# Side-chain edits in a minibinder against a winged helix-turn-helix protein

A glycine, the one residue without a side chain, lay in a loop of the binding site, next to a phenylalanine. The site also held aliphatic and charged residues, and belonged to the target, a winged helix-turn-helix domain-containing protein from Enterobacterales. All structures and binding effects described here were computed, and none was tested by experiment.

Target sequence: MRFDIEGFITFDTEEASLVNLLTGDCIELSATSTRLLTNLLQYRGDIISRVDIFQSVFEKYGARPSNSNLNQYISTLRRSLADLGVEKNVIITVPRIGFKISEEVIITSDNDYSSSFTLPTLAPELPRRSLLWQHRKVAILFIL

Starting binder, with 63 residues and two helices: SEIERVIEAIEALEVALADLKIEYRNSPGAPGKERRKIRKLISRTQDAIRNLEIKLAALIAAQ

In silico complex, binder last:
């Protein structure tokens, strides 16, 4: 499963890696950091509470969490994203509650389109039509 | 706006994709780690563009 952050950063959950597509720079993540970032990205738009993170990222895998431990993993993720050139704050602390992915950050994933956009008639043609419109900055006209 | 930011992200990745394709053509002709790395980046960049194009269509439809 892959997520793209701001378009140019690819997070691969199976490889446990962050890759900058513009430079090719790669950072490998620990299993815990991978689970943490995966959970945050899957709940994009919502706050995930510290209690829920403790259960889903740590306790389910036999680790005993603490607030200090969680803060260290969050800090490591923030540093990794910054080292790869992401200038925006991707992970937002919501005081006394938990964390969320910033709404100002573009998040895309391979699974976001599995319902509506994978219709056989439309999905095979969309990439081709997008290529035909690549010289136009506003591909909106042909659909609307 | 989010639509404008998505379009800008696509344009940046299209530039990067073009540069990667040039790098691939200029790399040593024999298969190797360098060429495999470039091809993997090309494939991932193409996938990122496709996913952004799908998101763009969804954003336009939601207006």
């Amino acid at each position: 499963m892959r997520f793209d952050i701001e378009g140019f950063i690819t997070f691969d959950t199976e490889e446990a890696s962050l890759v900058n597509l513009l430079t090719g720079d790669c950072i490998e993540l620990s299993a815990t950091s991978t689970r943490l970032l995966t959970n945050l990205l899957q709940y994009r738009g919502d706050i995930i509470s510290r209690v829920d993170i403790f259960q889903s990222v740590f306790e389910k895998y036999g680790a005993r969490p603490s607030n200090s431990n969680l803060n260290q993993y969050i800090s490591t993720l923030r540093r990794s994203l910054a080292d790869l050139g992401v200038e925006k704050n991707v992970i937002i602390t919501v005081p006394r509650i938990g964390f969320k992915i910033s709404e100002e950050v573009i998040i895309t994933s391979d699974n976001d389109y599995s319902s509506s956009f994978t219709l056989p008639t439309l999905a095979p043609e969309l990439p081709r039509r997008s290529l035909l419109w690549q010289h136009r900055k506003v591909a909106i006209l042909f659909i609307l | 706006s989010e639509i404008e930011r998505v379009i800008e992200a696509i344009e940046a990745l299209e530039v990067a994709l073009a540069d990667l394709k040039i790098e691939y053509r200029n790399s040593p002709g024999a298969p190797g780690k360098e060429r495999r790395k470039i091809r993997k980046l090309i494939s991932r960049t193409q996938d990122a563009i496709r996913n952004l194009e799908i998101k763009l269509a969804a954003l336009i439809a939601a207006q």

Each mutant was built from and compared with the best design so far, termed the parent.

## T45→F, D47→E and I54→W

In helix 2 of the binder, T45 grazed target L21, D47 formed a salt bridge with target R2, and I54 rested against target Y113. The predicted affinity conferred by the three edits trailed far behind that of the parent. The mutant could not be placed reliably on the target. Two new aromatic rings may have crowded the interface, although no single edit could be blamed.

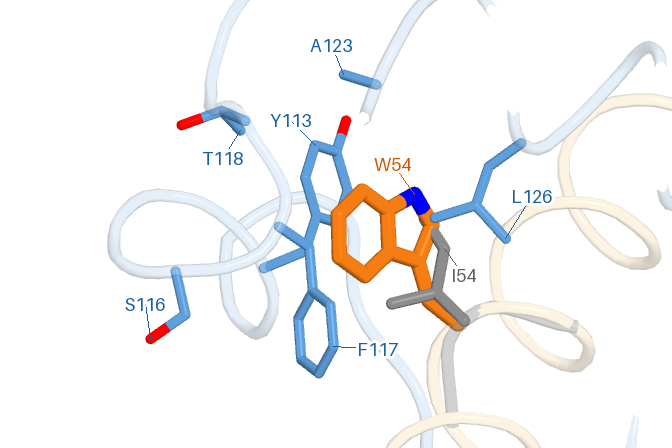
I54→W overlaid on the parent pose near target Y113 and F117, with the old side chain gray, the new one orange and target residues blue. Here and below, any dashes link polar atoms that lie close in one sampled model; the text goes by what most predictions agree on, which may be fewer bonds.

## R44→F

Binder R44, in helix 2, formed salt bridges with target D12 and E15 while lying near the like-charged target R2. Carrying R44→F, the binder was severely impaired in predicted binding. No dependable binding mode emerged, which suggested that the starting design relied on those salt bridges.

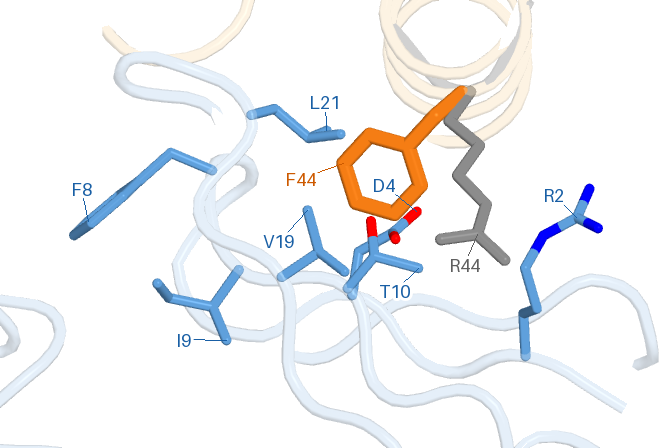
R44→F overlaid on the parent pose near target R2, T10 and L21.

## I7→F, E14→D and D47→V

Binder I7 and E14, in helix 1, had no lasting contacts, whereas D47 paired with target R2. Together the edits were predicted to be strongly affinity-reducing. The binder's position became uncertain. Valine cannot form a salt bridge, making D47→V a plausible cause, but its effect was not isolated.

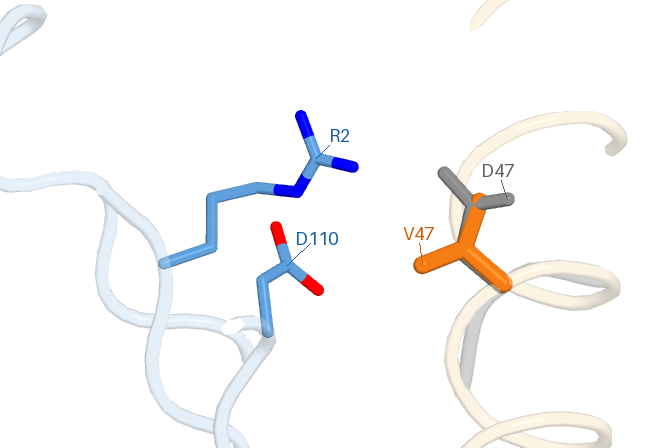
D47→V overlaid on the parent pose beside target R2 and D110.

## V6→I, A16→V and E53→Y

Here the edits fell on binder V6, which lay against target I106, on A16, which met target L22, and on E53, which had no regular partner. Modelled binding was greatly diminished. Y53 reached target I140 and V16 kept its contact, but I6 only brushed I106. In the shifted complex, binder L13 left target G7 and F8, perhaps because the bulkier side chains displaced helix 1.

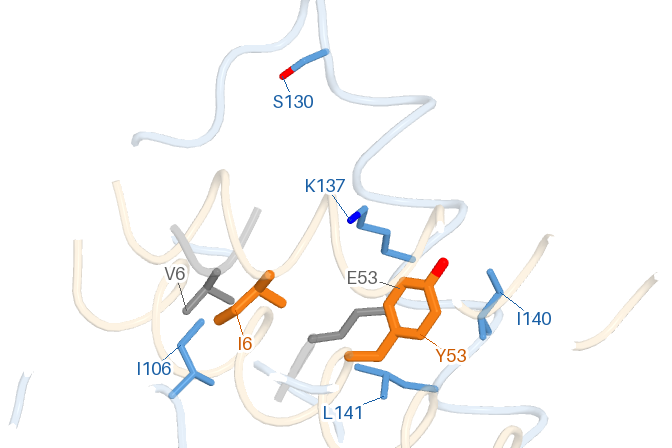
E53→Y and V6→I with target I106, K137 and I140.

## N51→R

Binder N51, in helix 2, made a hydrogen bond to target D110. With N51→R, predicted affinity increased, and this mutant became the parent. The binder shifted, and the arginine formed salt bridges with target D4 and D110 while lying along T108 and S109. Its reach and positive charge apparently suited this acidic patch well enough to outweigh the nearness of target R2.

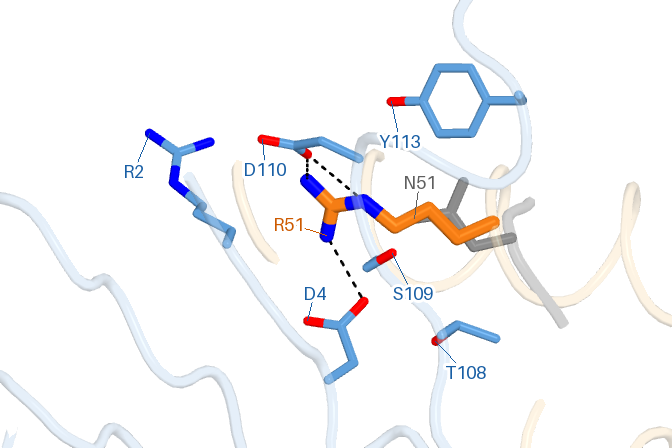
N51→R among target R2, D4, T108, S109 and D110.

## L13→Y, E14→N and L56→I

Binder L13 nestled against target G7, F8 and L21, while E14 and L56 made no persistent contact. The computed affinity of this mutant fell far short of the parent's. No trustworthy complex was obtained. The larger, more polar tyrosine may have fitted the hydrophobic patch poorly, though the other edits could have contributed.

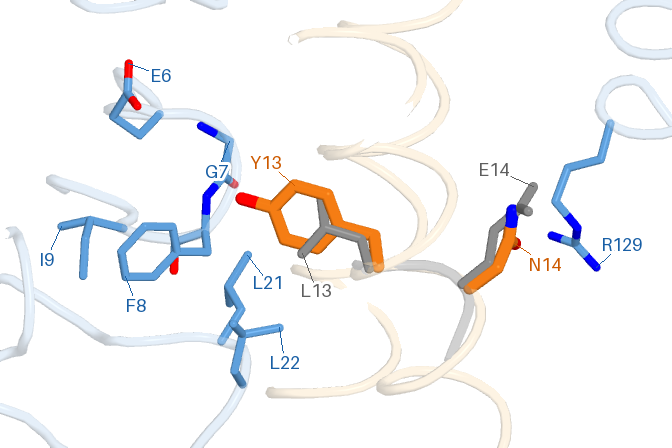
L13→Y and E14→N overlaid on the parent pose near target G7, F8, L21 and L22.

## I7→E, E11→V and A16→V

Of these helix 1 residues, only A16 consistently touched the target, at L22. Carrying the three edits, the binder was expected to bind much more weakly than the parent. It moved, with V11 meeting target R136, V16 remaining on L22 and E7 finding no partner. A16→V had now appeared in two large losses, hinting at limited room, but the contacts did not explain the result.

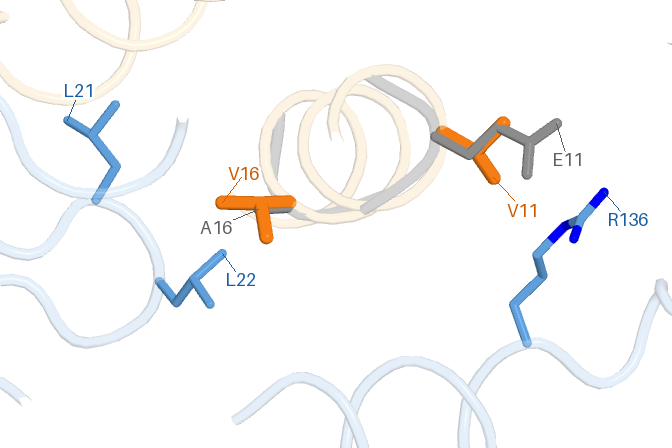
E11→V and A16→V near target L21, L22 and R136, with the parent overlaid on the new pose.

## A9→V, Q46→E and E53→Q

Binder A9, in helix 1, lightly touched target E6, and Q46 and E53, in helix 2, had no stable contacts. The combination was predicted to be affinity-enhancing and was carried forward in the new parent. V9 settled against target G7, while E46 and Q53 stayed unengaged. As the binder shifted, its L52 also reached G7, and its L13 exchanged G7 for target L22. Closer packing over the glycine backbone was the likely benefit, although V9 was never tested alone.

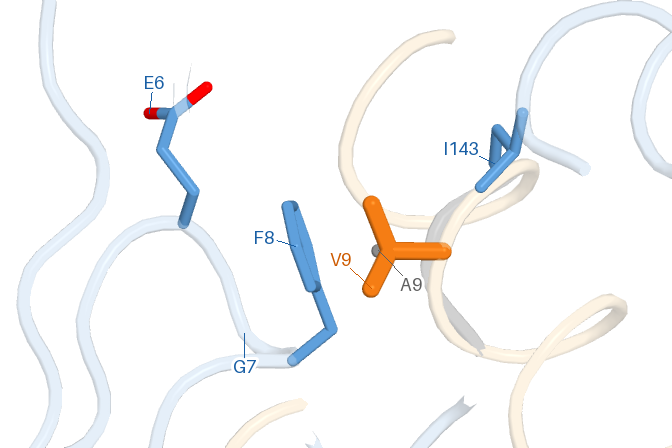
A9→V near target E6, G7 and F8, with the parent overlaid on the new pose.

## V9→I, E11→R and A48→G

Here the edits replaced binder V9, which covered target G7, E11, which skimmed target R136, and A48, which grazed target D4, G7 and L21. Predicted binding was diminished. I9 still met G7, R11 had no steady partner, and G48 kept only a faint contact with D4. Glycine tends to destabilize helices and may have done so here.

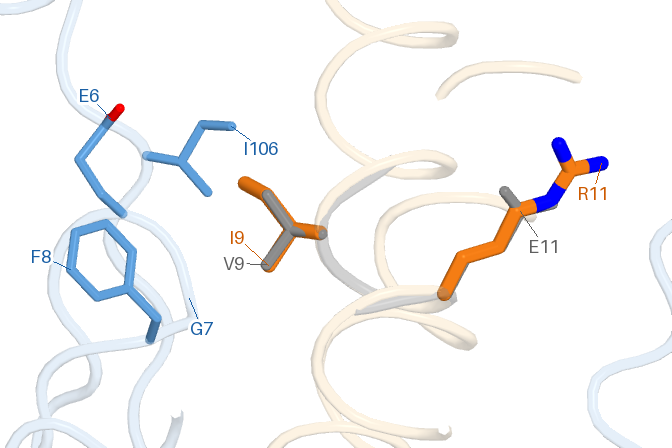
V9→I and E11→R with target E6, G7, F8 and I106, the parent overlaid on the new pose.

## K21→L

Binder K21, in helix 1, made no sustained contact with the target. With K21→L, computed affinity roughly matched that of the parent, which was retained. The pose shifted, but leucine also found no partner, consistent with a position outside the interface.

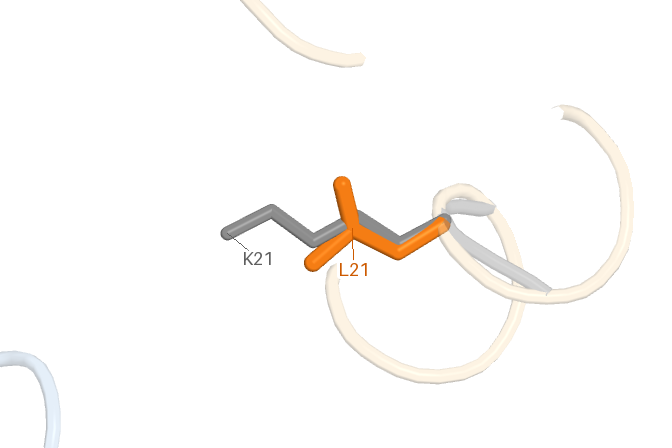
K21→L with the parent overlaid on the new pose and no target residue near enough to draw.

## V6→I, K21→L and R44→F

Binder V6 lay on target I106, K21 was unengaged, and R44 bridged to target D12 and E15. The predicted affinity conferred by these edits about equalled the parent's, and they were not kept. I6 stayed on I106, F44 lay against target R2, T10 and L21, and binder I54 gained target F117. The new packing may have offset the lost salt bridges.

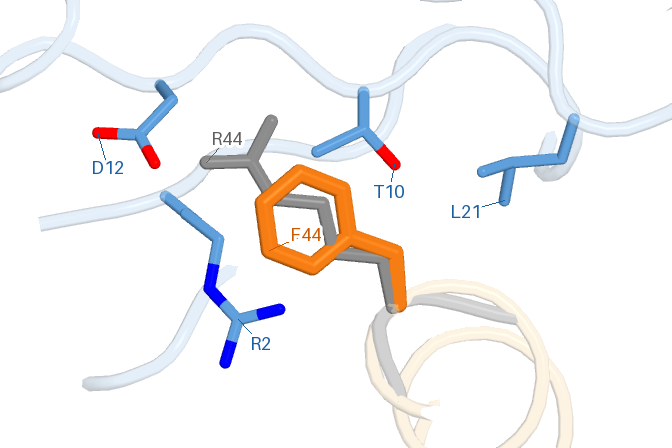
R44→F near target R2, T10, D12 and L21, with the parent overlaid on the new pose.

## I3→Y, T45→L and I54→F

Binder I3 had no regular contact, T45 brushed target L21, and I54 leaned on target Y113. Carrying these edits, the binder was heavily impaired in modelled binding. Y3 remained free and F54 kept Y113. Binder L45, L41 and R44 gathered on target L21, while binder L13 lost that residue and A16 lost target L22. Helix 2 seemed to have gained packing at the expense of helix 1.

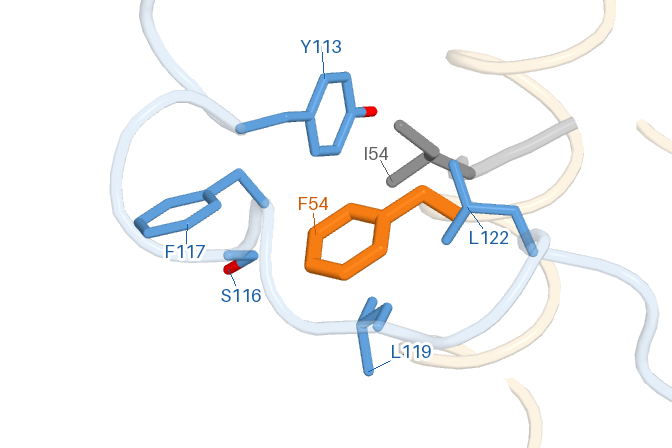
I54→F beside target Y113, F117 and L119.

## R44→F in the parent carrying V9 and R51

Binder R44 still paired with target D12 and E15, close to target R2. On its own, R44→F was predicted to be approximately affinity-neutral, and the parent stood. The ring again met target R2, T10 and L21. Because the same edit had been very costly in the starting design, the edits adopted since then had probably made these salt bridges dispensable.

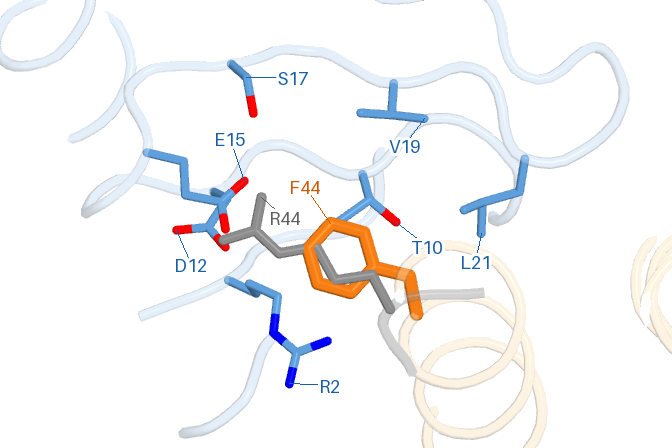
R44→F among target R2, T10, D12, E15 and L21.

## E4→P, R5→K and L52→Y

Here binder E4 had no firm contact, R5 touched target I106 and hydrogen-bonded to the backbone of target E104, and L52 rested on target G7. Predicted binding was sharply diminished by the edits. Y52 contacted target D4, G7 and T108 and bonded to the G7 backbone, but K5 lacked the bond to E104, and binder L13 and A16 left target L22. Proline may have disturbed helix 1, or tyrosine may have pushed the binder aside.

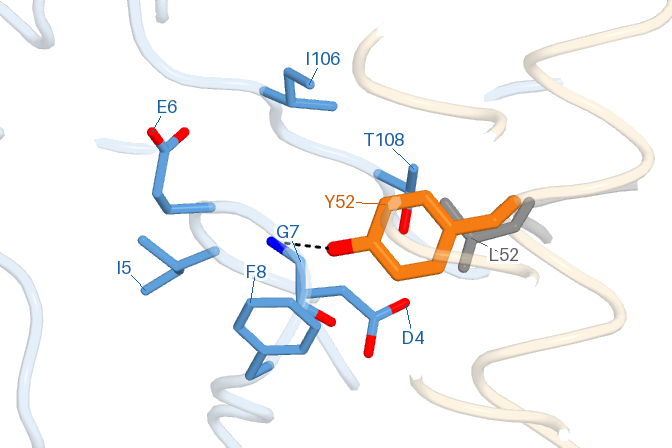
L52→Y near target D4, G7 and T108.

## L52→V

Binder L52 reached from helix 2 to target G7. With L52→V alone, computed affinity decreased greatly relative to the parent. Valine only skimmed target G7 and T108, and binder R51 lost its packing against T108. The shorter, β-branched side chain probably could not fill the space over the glycine.

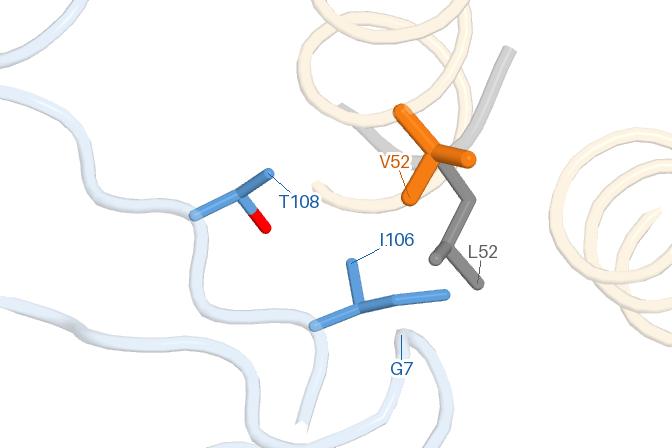
L52→V with target G7, I106 and T108.

## A18→E

Binder A18, in helix 1, had no lasting partner on the target. The expected affinity conferred by A18→E was about that of the parent, which remained in place. Although the binder shifted, the glutamate was likewise unengaged, presumably leaving its charge in solvent.

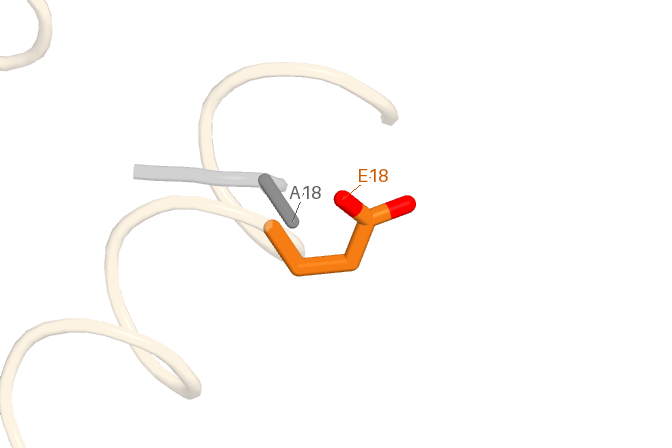
A18→E, with no target residue close enough to be shown.

## L41→H, R51→H and K55→F

Along helix 2, binder L41 grazed target V19 and G24, R51 bridged to target D4 and lay along T108 and S109, and K55 touched target I106 and T108. Carrying these edits, the binder was impaired in predicted binding. H41 hydrogen-bonded to the backbone of target L21, H51 made a hydrogen bond to D4 in place of the salt bridge, and F55 kept only I106. Binder R5 also lost target E104 and I106. These losses plausibly outweighed the new bonds.

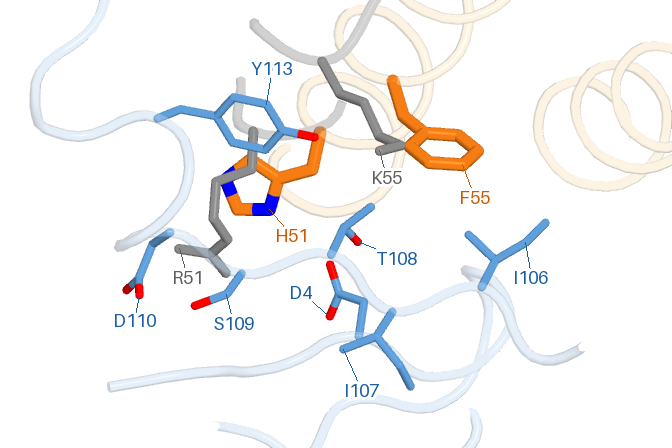
R51→H and K55→F near target D4, I106, T108, D110 and Y113.

## The final design and what the predictions favored

The best design carried A9→V, Q46→E, N51→R and E53→Q. It had a confidently modelled interface and was predicted to bind better than the starting binder.

Final sequence: SEIERVIEVIEALEVALADLKIEYRNSPGAPGKERRKIRKLISRTEDAIRRLQIKLAALIAAQ

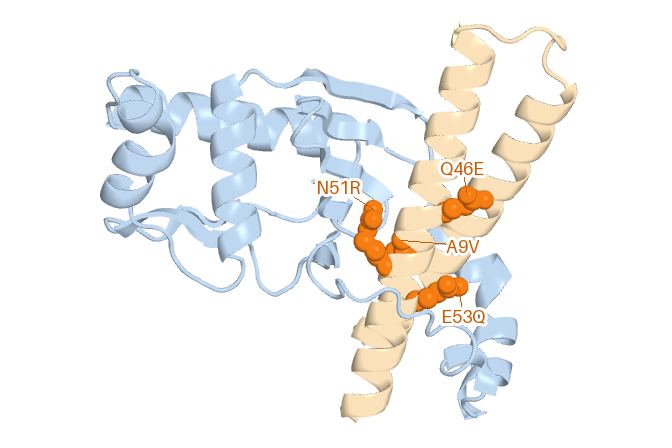
The final complex, with the target pale blue, the binder pale orange and the side chains that differ from the start as orange spheres.

The predictions favored aliphatic side chains of moderate size around target G7 and F8: valine at binder position 9 and leucine at 13 and 52, with L52 supported by a single-edit comparison. On helix 1, binder R5 and V6 held target I106, and the small A16 met target L22. On helix 2, arginine was favored at 51, facing target D4, while binder D47 paired with target R2, K40 with target E15, and I54 and K55 lay on target Y113 and I106, respectively.

Binder positions 18 and 21 tolerated the edits tried, and position 44 accepted phenylalanine only in the improved parent. The predictions argued against shortening L52 to valine. Less certainly, because the edits came in groups, they disfavored valine at 16, aromatic rings at 13 and 54, replacing D47 or R51, and placing proline or glycine within a helix.